The target was a bacterial polymerase nucleotidyl transferase domain-containing protein: MAAKDPEDPVLERFRGAARKLYGERVARLVLFGSRARGDARPDSDYDIAVFLHGDIPDRIEEIYRLADISSAILEETGEFVHAMPYRAEAYDERTPLMHEIRREGLTL

The starting nanobody, numbered sequentially along its chain, was: QLQLVESGGGLVQAGGSLRLSCTASGSAVLMGWFRQGPGKEREFVAVISKRDGKTYYVDSVKGRFTISRDNAKNTLYLQMNSLKSEDTAVYYCAALDLDPTGAEYWGKGTRVTVSS

A model of the two together, with the target as the first chain:
């Protein structure tokens, strides 16, 4: 339910924070997993893939920067966002994860 | 596989204090405490970032609970002061990986009962 509502406050908070952090580097923000499918339990996490233009020379640093966003949202809403960064080109890769994201994902 | 073992729970009178510990076999980007009260969903209590040690708390525990970490011992702590009956719960240690395909890791929990 919440995942299909464009006014979900968790998703609004994440979109705003990610765009503030990355600006024009954001190629796509895609919600996937149970929240995107609509079969989430009330305590289900939000799974969000963050696709960025350009190189990601230090992926671990970007994971930490996204963890700061997730921690703030957790404090504000009680909901946890699992957010992971990818190069924009990864969206079209033939992996099980990217196949799921393309098939079931909801662009934010 | 990450192993998490909680300890320090018990019975305490309202207004009292307890310190919970969680020994971990490794570390994660975020580590924290969640709790599940009788008949309730599991809820967030506190989390600490490995990178810079920033701490985050649910509003109901701010000013009363303090999360901390001993990186050398891979041990996470929750100091709980001014306990209230509504703090009665099983407290779970959690390691929150940010890998979209990875699993969250949870301890088996330690029981805290706050009596009036």
């Amino acid at each position: 339910m919440a995942a299909k509502d464009p006014e979900d406050p968790v998703l609004e908070r994440f979109r705003g924070a990610a765009r503030k952090l990355y600006g024009e580097r954001v190629a796509r923000l895609v919600l996937f997993g149970s929240r995107a499918r609509g079969d989430a339990r009330p305590d289900s996490d939000y799974d969000i893939a963050v696709f960025l233009h350009g190189d990601i020379p230090d992926r671990i640093e970007e994971i930490y920067r996204l963890a700061d966003i997730s921690s703030a949202i957790l404090e504000e809403t009680g909901e946890f966002v699992h957010a992971m960064p990818y190069r924009a080109e990864a969206y079209d890769e033939r992996t099980p994860l990217m196949h799921e994201i393309r098939r079931e994902g909801l662009t934010l | 596989q990450l192993q998490l073992v909680e300890s320090g729970g018990g019975l305490v009178q309202a207004g009292g204090s307890l310190r919970l510990s969680c020994t971990a076999s490794g570390s994660a980007v975020l580590m924290g405490w969640f709790r599940q009260g009788p008949g309730k969903e599991r809820e967030f209590v506190a989390v600490i970032s490995k990178r810079d040690g920033k701490t985050y708390y649910v509003d109901s525990v701010k000013g009363r609970f303090t999360i901390s970490r001993d990186n050398a011992k891979n041990t996470l702590y929750l100091q709980m002061n001014s306990l209230k009956s509504e703090d009665t719960a099983v407290y779970y240690c959690a390691a929150l990986d940010l890998d979209p395909t990875g699993a969250e890791y949870w301890g088996k929990g330690t029981r805290v009962t706050v009596s009036s």

Structures and binding effects alike were computational predictions, with nothing measured by experiment.

The first trial changed binder Tyr56 to Leu and Pro100 to Tyr, and predicted binding was far weaker. Tyr56 had rested against target Ser71, Ala72 and Glu75, and Pro100 against target Phe32, Met84 and Tyr86. The variant could not be placed reliably, and either replacement might have been responsible.

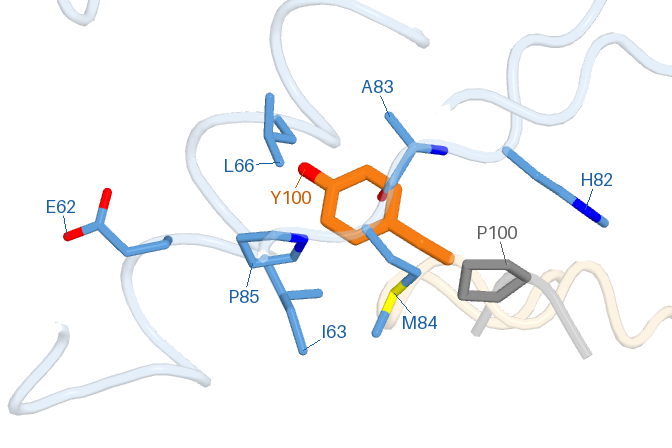
Binder Pro100 to Tyr, overlaid on the earlier pose near target His82 and Met84, with the old side chain gray, the new orange and the target blue. The close-ups each come from a single predicted structure, whose polar contacts are dashed; the text goes by what most predictions agree on, which may be fewer bonds.

Returning to the start, the next trial changed only binder Pro100 to Ser. By the model, it was much less likely to bind. No dependable pose emerged, suggesting that proline's nonpolar ring, or its restraint of the loop, mattered here.

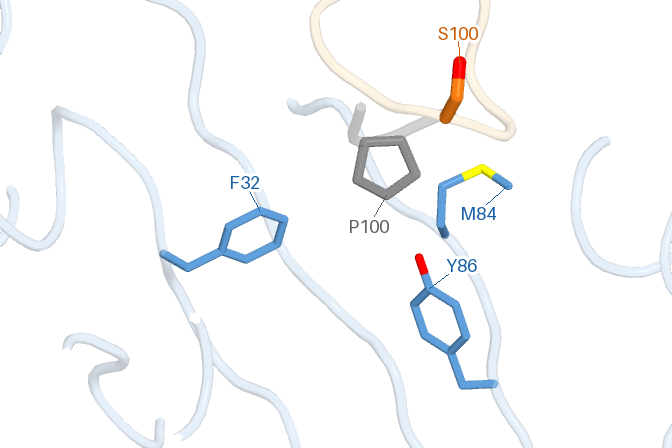
Binder Pro100 to Ser, overlaid on the earlier pose beside target Phe32, Met84 and Tyr86.

Binder Gly102 to Leu with Glu104 to Ile was predicted to boost binding greatly, and became the baseline. Where glycine had made no steady contact, Leu102 met target Phe32, His82 and Met84, and its backbone hydrogen-bonded to that histidine. Glu104 had put a negative charge near target Asp45, whereas Ile104 lay against target Asp45 and Phe80. Added packing and relief of repulsion were both plausible contributors.

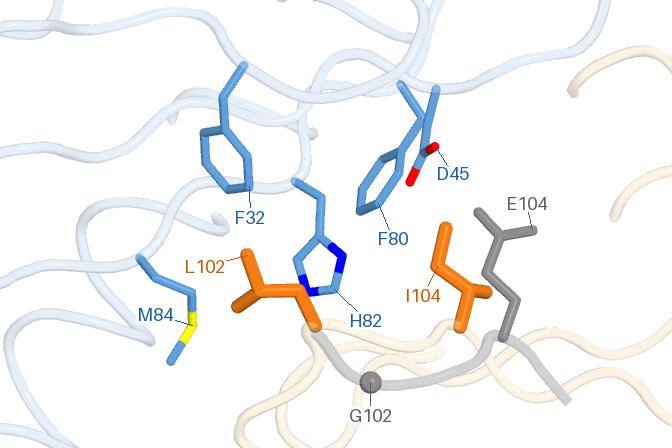
Binder Gly102 to Leu and Glu104 to Ile, with target Phe32, Asp45, Phe80, His82 and Met84.

Changing binder Leu102 to His was predicted to be tolerated, with binding about unchanged. Histidine only grazed target His82, while binder Phe34 gained contact with target Phe80, and binder Pro100 with target Met84. Leucine's packing therefore seemed replaceable, though the baseline kept it.

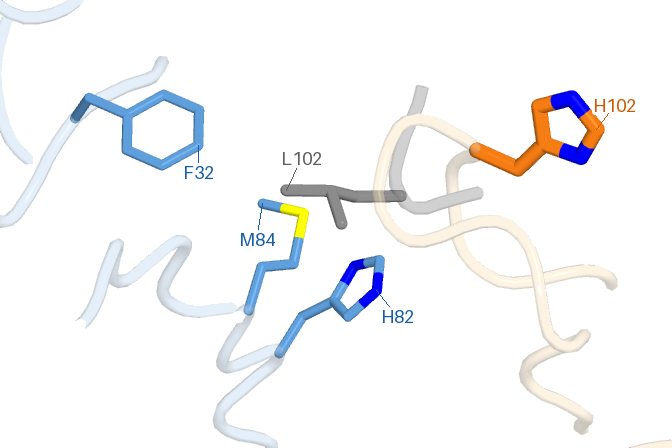
Binder Leu102 to His, with target Phe32, His82 and Met84.

With binder Ser49 to Thr and Leu98 to Trp, the design was predicted to bind more weakly. Threonine lost serine's hydrogen bond to target Asp68, and tryptophan lay against target Ile60 and Tyr64 instead of Ile63. Either the lost bond or the added bulk could have been costly.

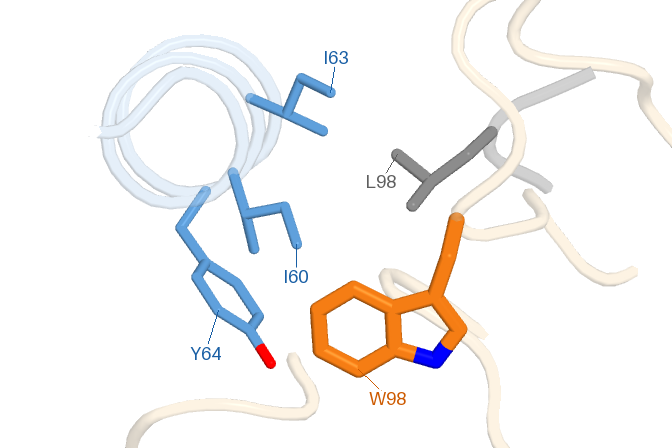
Binder Leu98 to Trp, with target Ile60, Ile63 and Tyr64.

Next came binder Val47 to Tyr and Lys50 to Met, a pair predicted to be severely damaging. Val47 had touched target Ser71, and Lys50 target Tyr64. A large ring at binder position 47 may have crowded the target helix, but without a trustworthy pose this remained a guess.

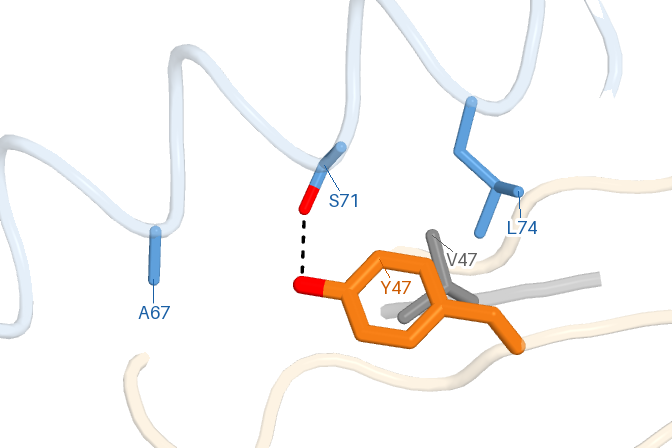
Binder Val47 to Tyr, with target Ala67, Ser71 and Leu74.

Binder Arg51 to Tyr with Ile104 to Leu was predicted to diminish binding sharply. Arginine had formed salt bridges with target Glu61 and Asp68; the uncharged tyrosine found no steady partner. Leu104 kept target Phe80 but lost Asp45. The binder also shifted, breaking hydrogen bonds to target Asp68 and Glu75. Lost charge pairing was a plausible cause, though the trial did not isolate it.

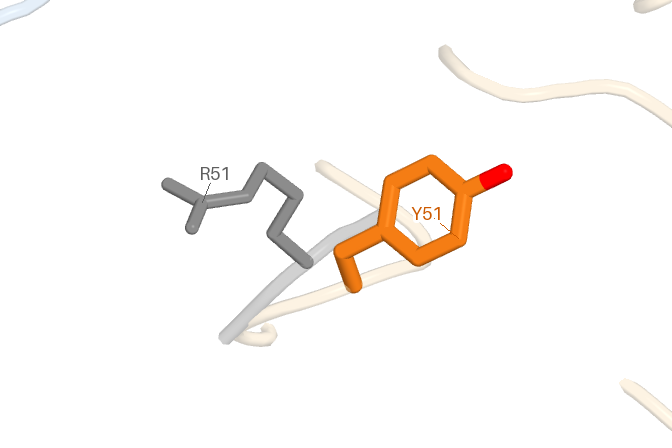
Binder Arg51 to Tyr, with the old binder overlaid on the new pose and no target residue near enough to draw.

When binder Leu98 was changed to Val, predicted binding stayed about the same. The shorter side chain only brushed target Ile63, suggesting that close packing there contributed little. The baseline retained leucine.

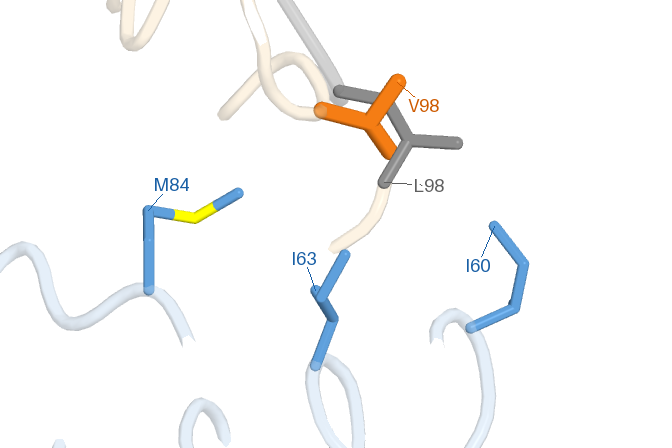
Binder Leu98 to Val, with target Ile60, Ile63 and Met84.

Binder Leu30 to Ser and Tyr56 to Lys made the design far less likely to bind, by the model. Leucine had contacted target Phe80, and tyrosine target Ser71, Ala72 and Glu75. Trading both for more polar side chains may have removed needed packing, although no reliable pose showed this.

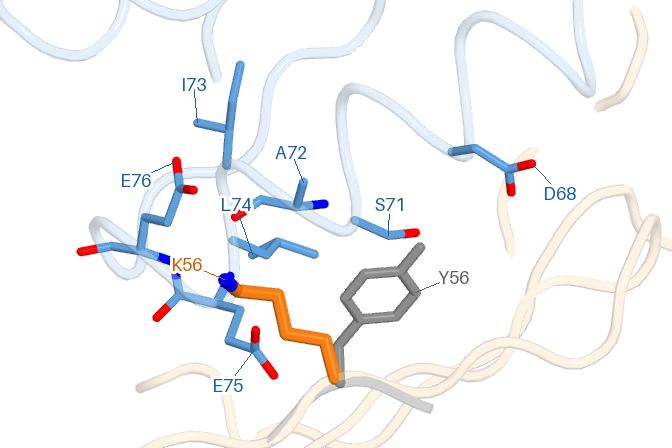
Binder Tyr56 to Lys, overlaid on the earlier pose near target Ser71, Ala72 and Glu75.

After binder Val47 to Glu and Leu96 to Tyr, predicted binding was much weaker. Val47 had met target Ser71, and Leu96 target Phe80 and His82. The variant's placement was uncertain; burying a charge and squeezing in a larger ring were both possible penalties.

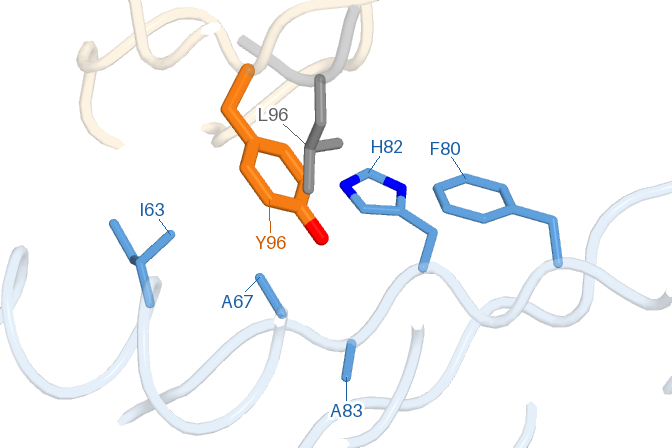
Binder Leu96 to Tyr, with target Ala67, Phe80 and His82.

Binder Ser49 to Lys with Tyr56 to Phe was predicted to diminish binding. Lysine turned the hydrogen bond to target Asp68 into a salt bridge, while phenylalanine, lacking tyrosine's hydroxyl, kept target Ser71 and Glu75 but lost Ala72. A new charge pair was thus no guarantee of improvement.

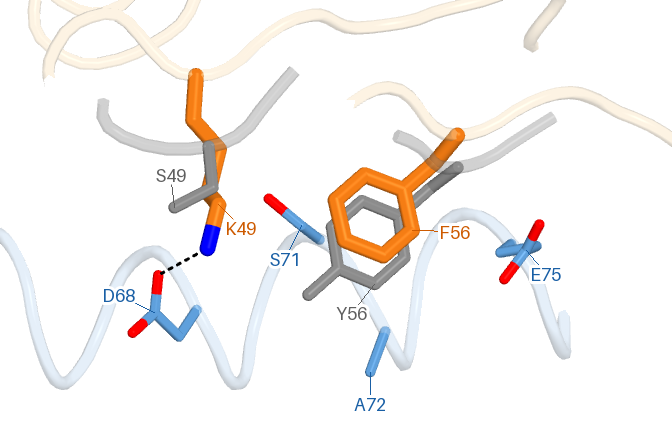
Binder Ser49 to Lys and Tyr56 to Phe, with target Asp68, Ser71, Ala72 and Glu75.

The single replacement of binder Lys50 to Ile was predicted to be advantageous, and entered the baseline. Lysine had touched target Tyr64, yet isoleucine had no steady partner, so its own contacts did not explain the gain. The effect may have been indirect: binder Val47 moved from target Ser71 to Leu74, binder Ile104 gained target His82, and binder Arg51 no longer sat near the like charge of target Arg65.

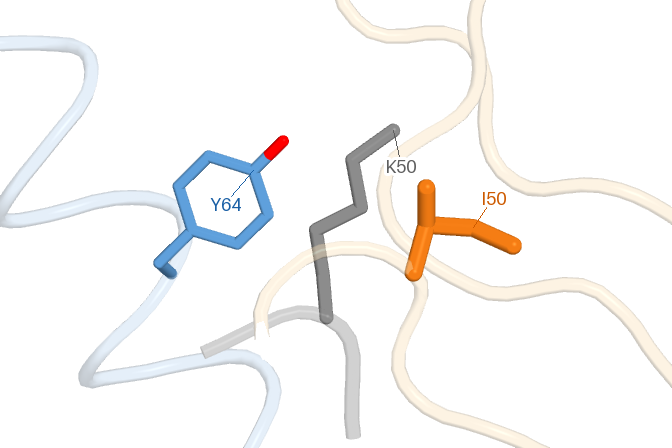
Binder Lys50 to Ile, with target Tyr64.

With binder Val47 to Lys and Arg51 to Ile, the design was predicted to bind far more weakly. No credible pose was found. The pair put a charge where valine had met the nonpolar target Leu74 and removed the charge that had paired with target Glu61, and either could have hurt.

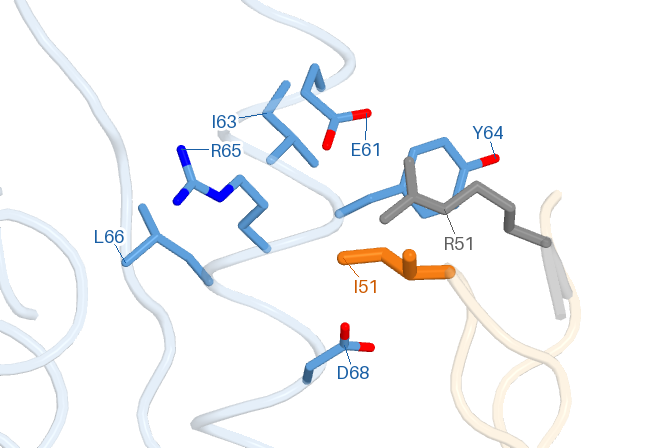
Binder Arg51 to Ile, overlaid on the earlier pose near target Glu61, Tyr64 and Asp68.

Binder Ser49 to Ile with Asp97 to Ala gave a design predicted to bind more tightly, which became the baseline. Serine had by then only skimmed target Asp68, whereas the larger isoleucine pressed against target Tyr64 and Asp68. Binder position 97 made no steady contact before or after. The new packing was a natural explanation, but removing aspartate's charge might also have helped.

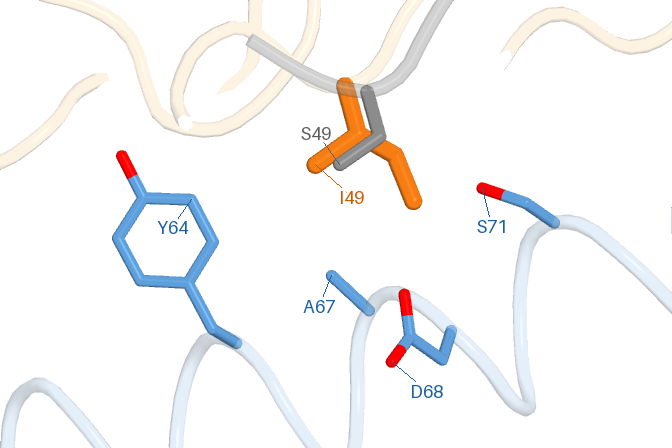
Binder Ser49 to Ile, with target Tyr64, Ala67, Asp68 and Ser71.

Binder Tyr56 to Leu with Ile104 to Tyr was predicted to be highly damaging. Leu56 lost target Ala72, and neighbouring binder Tyr57 lost its backbone hydrogen bond to target Glu75. Tyr104 kept target Phe80 but exchanged His82 for Asp45. A looser fit along the target helix may have contributed.

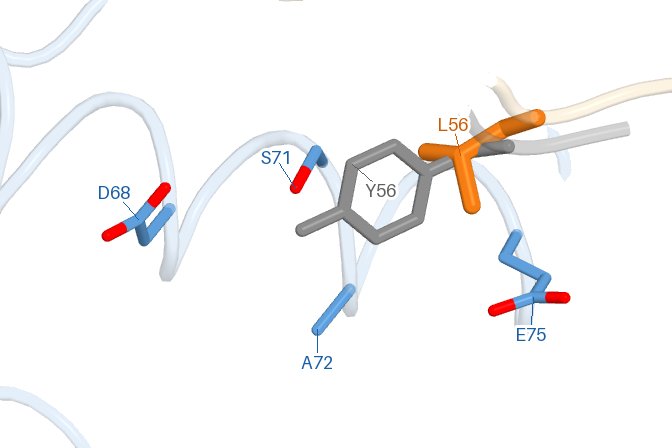
Binder Tyr56 to Leu, with target Ser71, Ala72 and Glu75.

For binder Val47 to Ile and Ile104 to Thr, predicted binding was weaker. Ile47 kept target Leu74 and added Ser71, though binder Phe34 lost its contact with that leucine. The smaller, polar Thr104 gave up target Phe80 and His82 and scarcely reached Asp45. Lost packing on those rings was a possible cause.

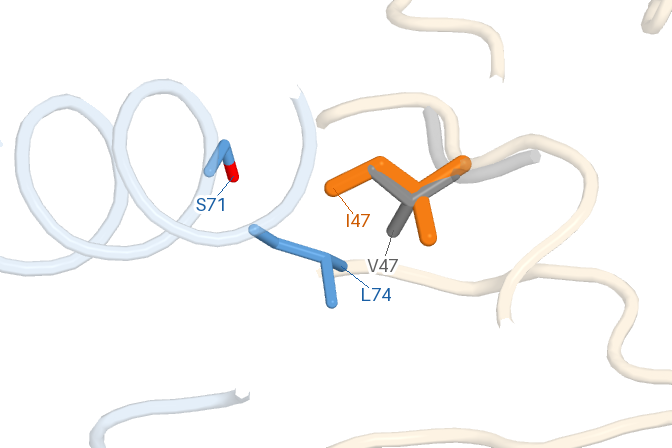
Binder Val47 to Ile, with target Ser71 and Leu74.

The best design overall combined binder Ser49 to Ile, Lys50 to Ile, Asp97 to Ala, Gly102 to Leu and Glu104 to Ile. Its interface was modelled with confidence, and it was predicted to bind far more tightly than the start: QLQLVESGGGLVQAGGSLRLSCTASGSAVLMGWFRQGPGKEREFVAVIIIRDGKTYYVDSVKGRFTISRDNAKNTLYLQMNSLKSEDTAVYYCAALALDPTLAIYWGKGTRVTVSS

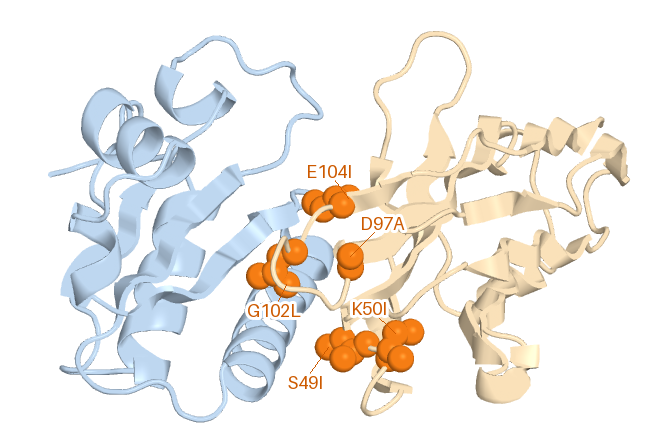
The final complex, with the target pale blue, the binder pale orange and side chains that differ from the start as orange spheres.

Against this target, the predictions favored nonpolar packing supported by a few charge pairs. On the target's helical surface, binder Phe34, Phe44 and a compact Val47 gathered around target Leu74, binder Ile49 met target Tyr64 and Asp68, and binder Tyr56 covered target Ser71, Ala72 and Glu75. Binder Arg42, Arg51 and Lys62 supplied positive partners for target Asp43, Glu61 and Glu75, respectively. On the target's strands, Phe80, His82 and Met84 were covered by the aliphatic binder residues Leu96, Leu102 and Ile104.

Single replacements in the binder favored Ile over Lys at 50 and Pro over Ser at 100, while allowing Val at 98 and His at 102. Less certainly, because the replacements came in pairs, the predictions favored keeping binder Arg51, Tyr56 and Ile104, and avoiding charge or a large ring at 47, bulky aromatics at 96 and 98, and an acid at 104 beside target Asp45.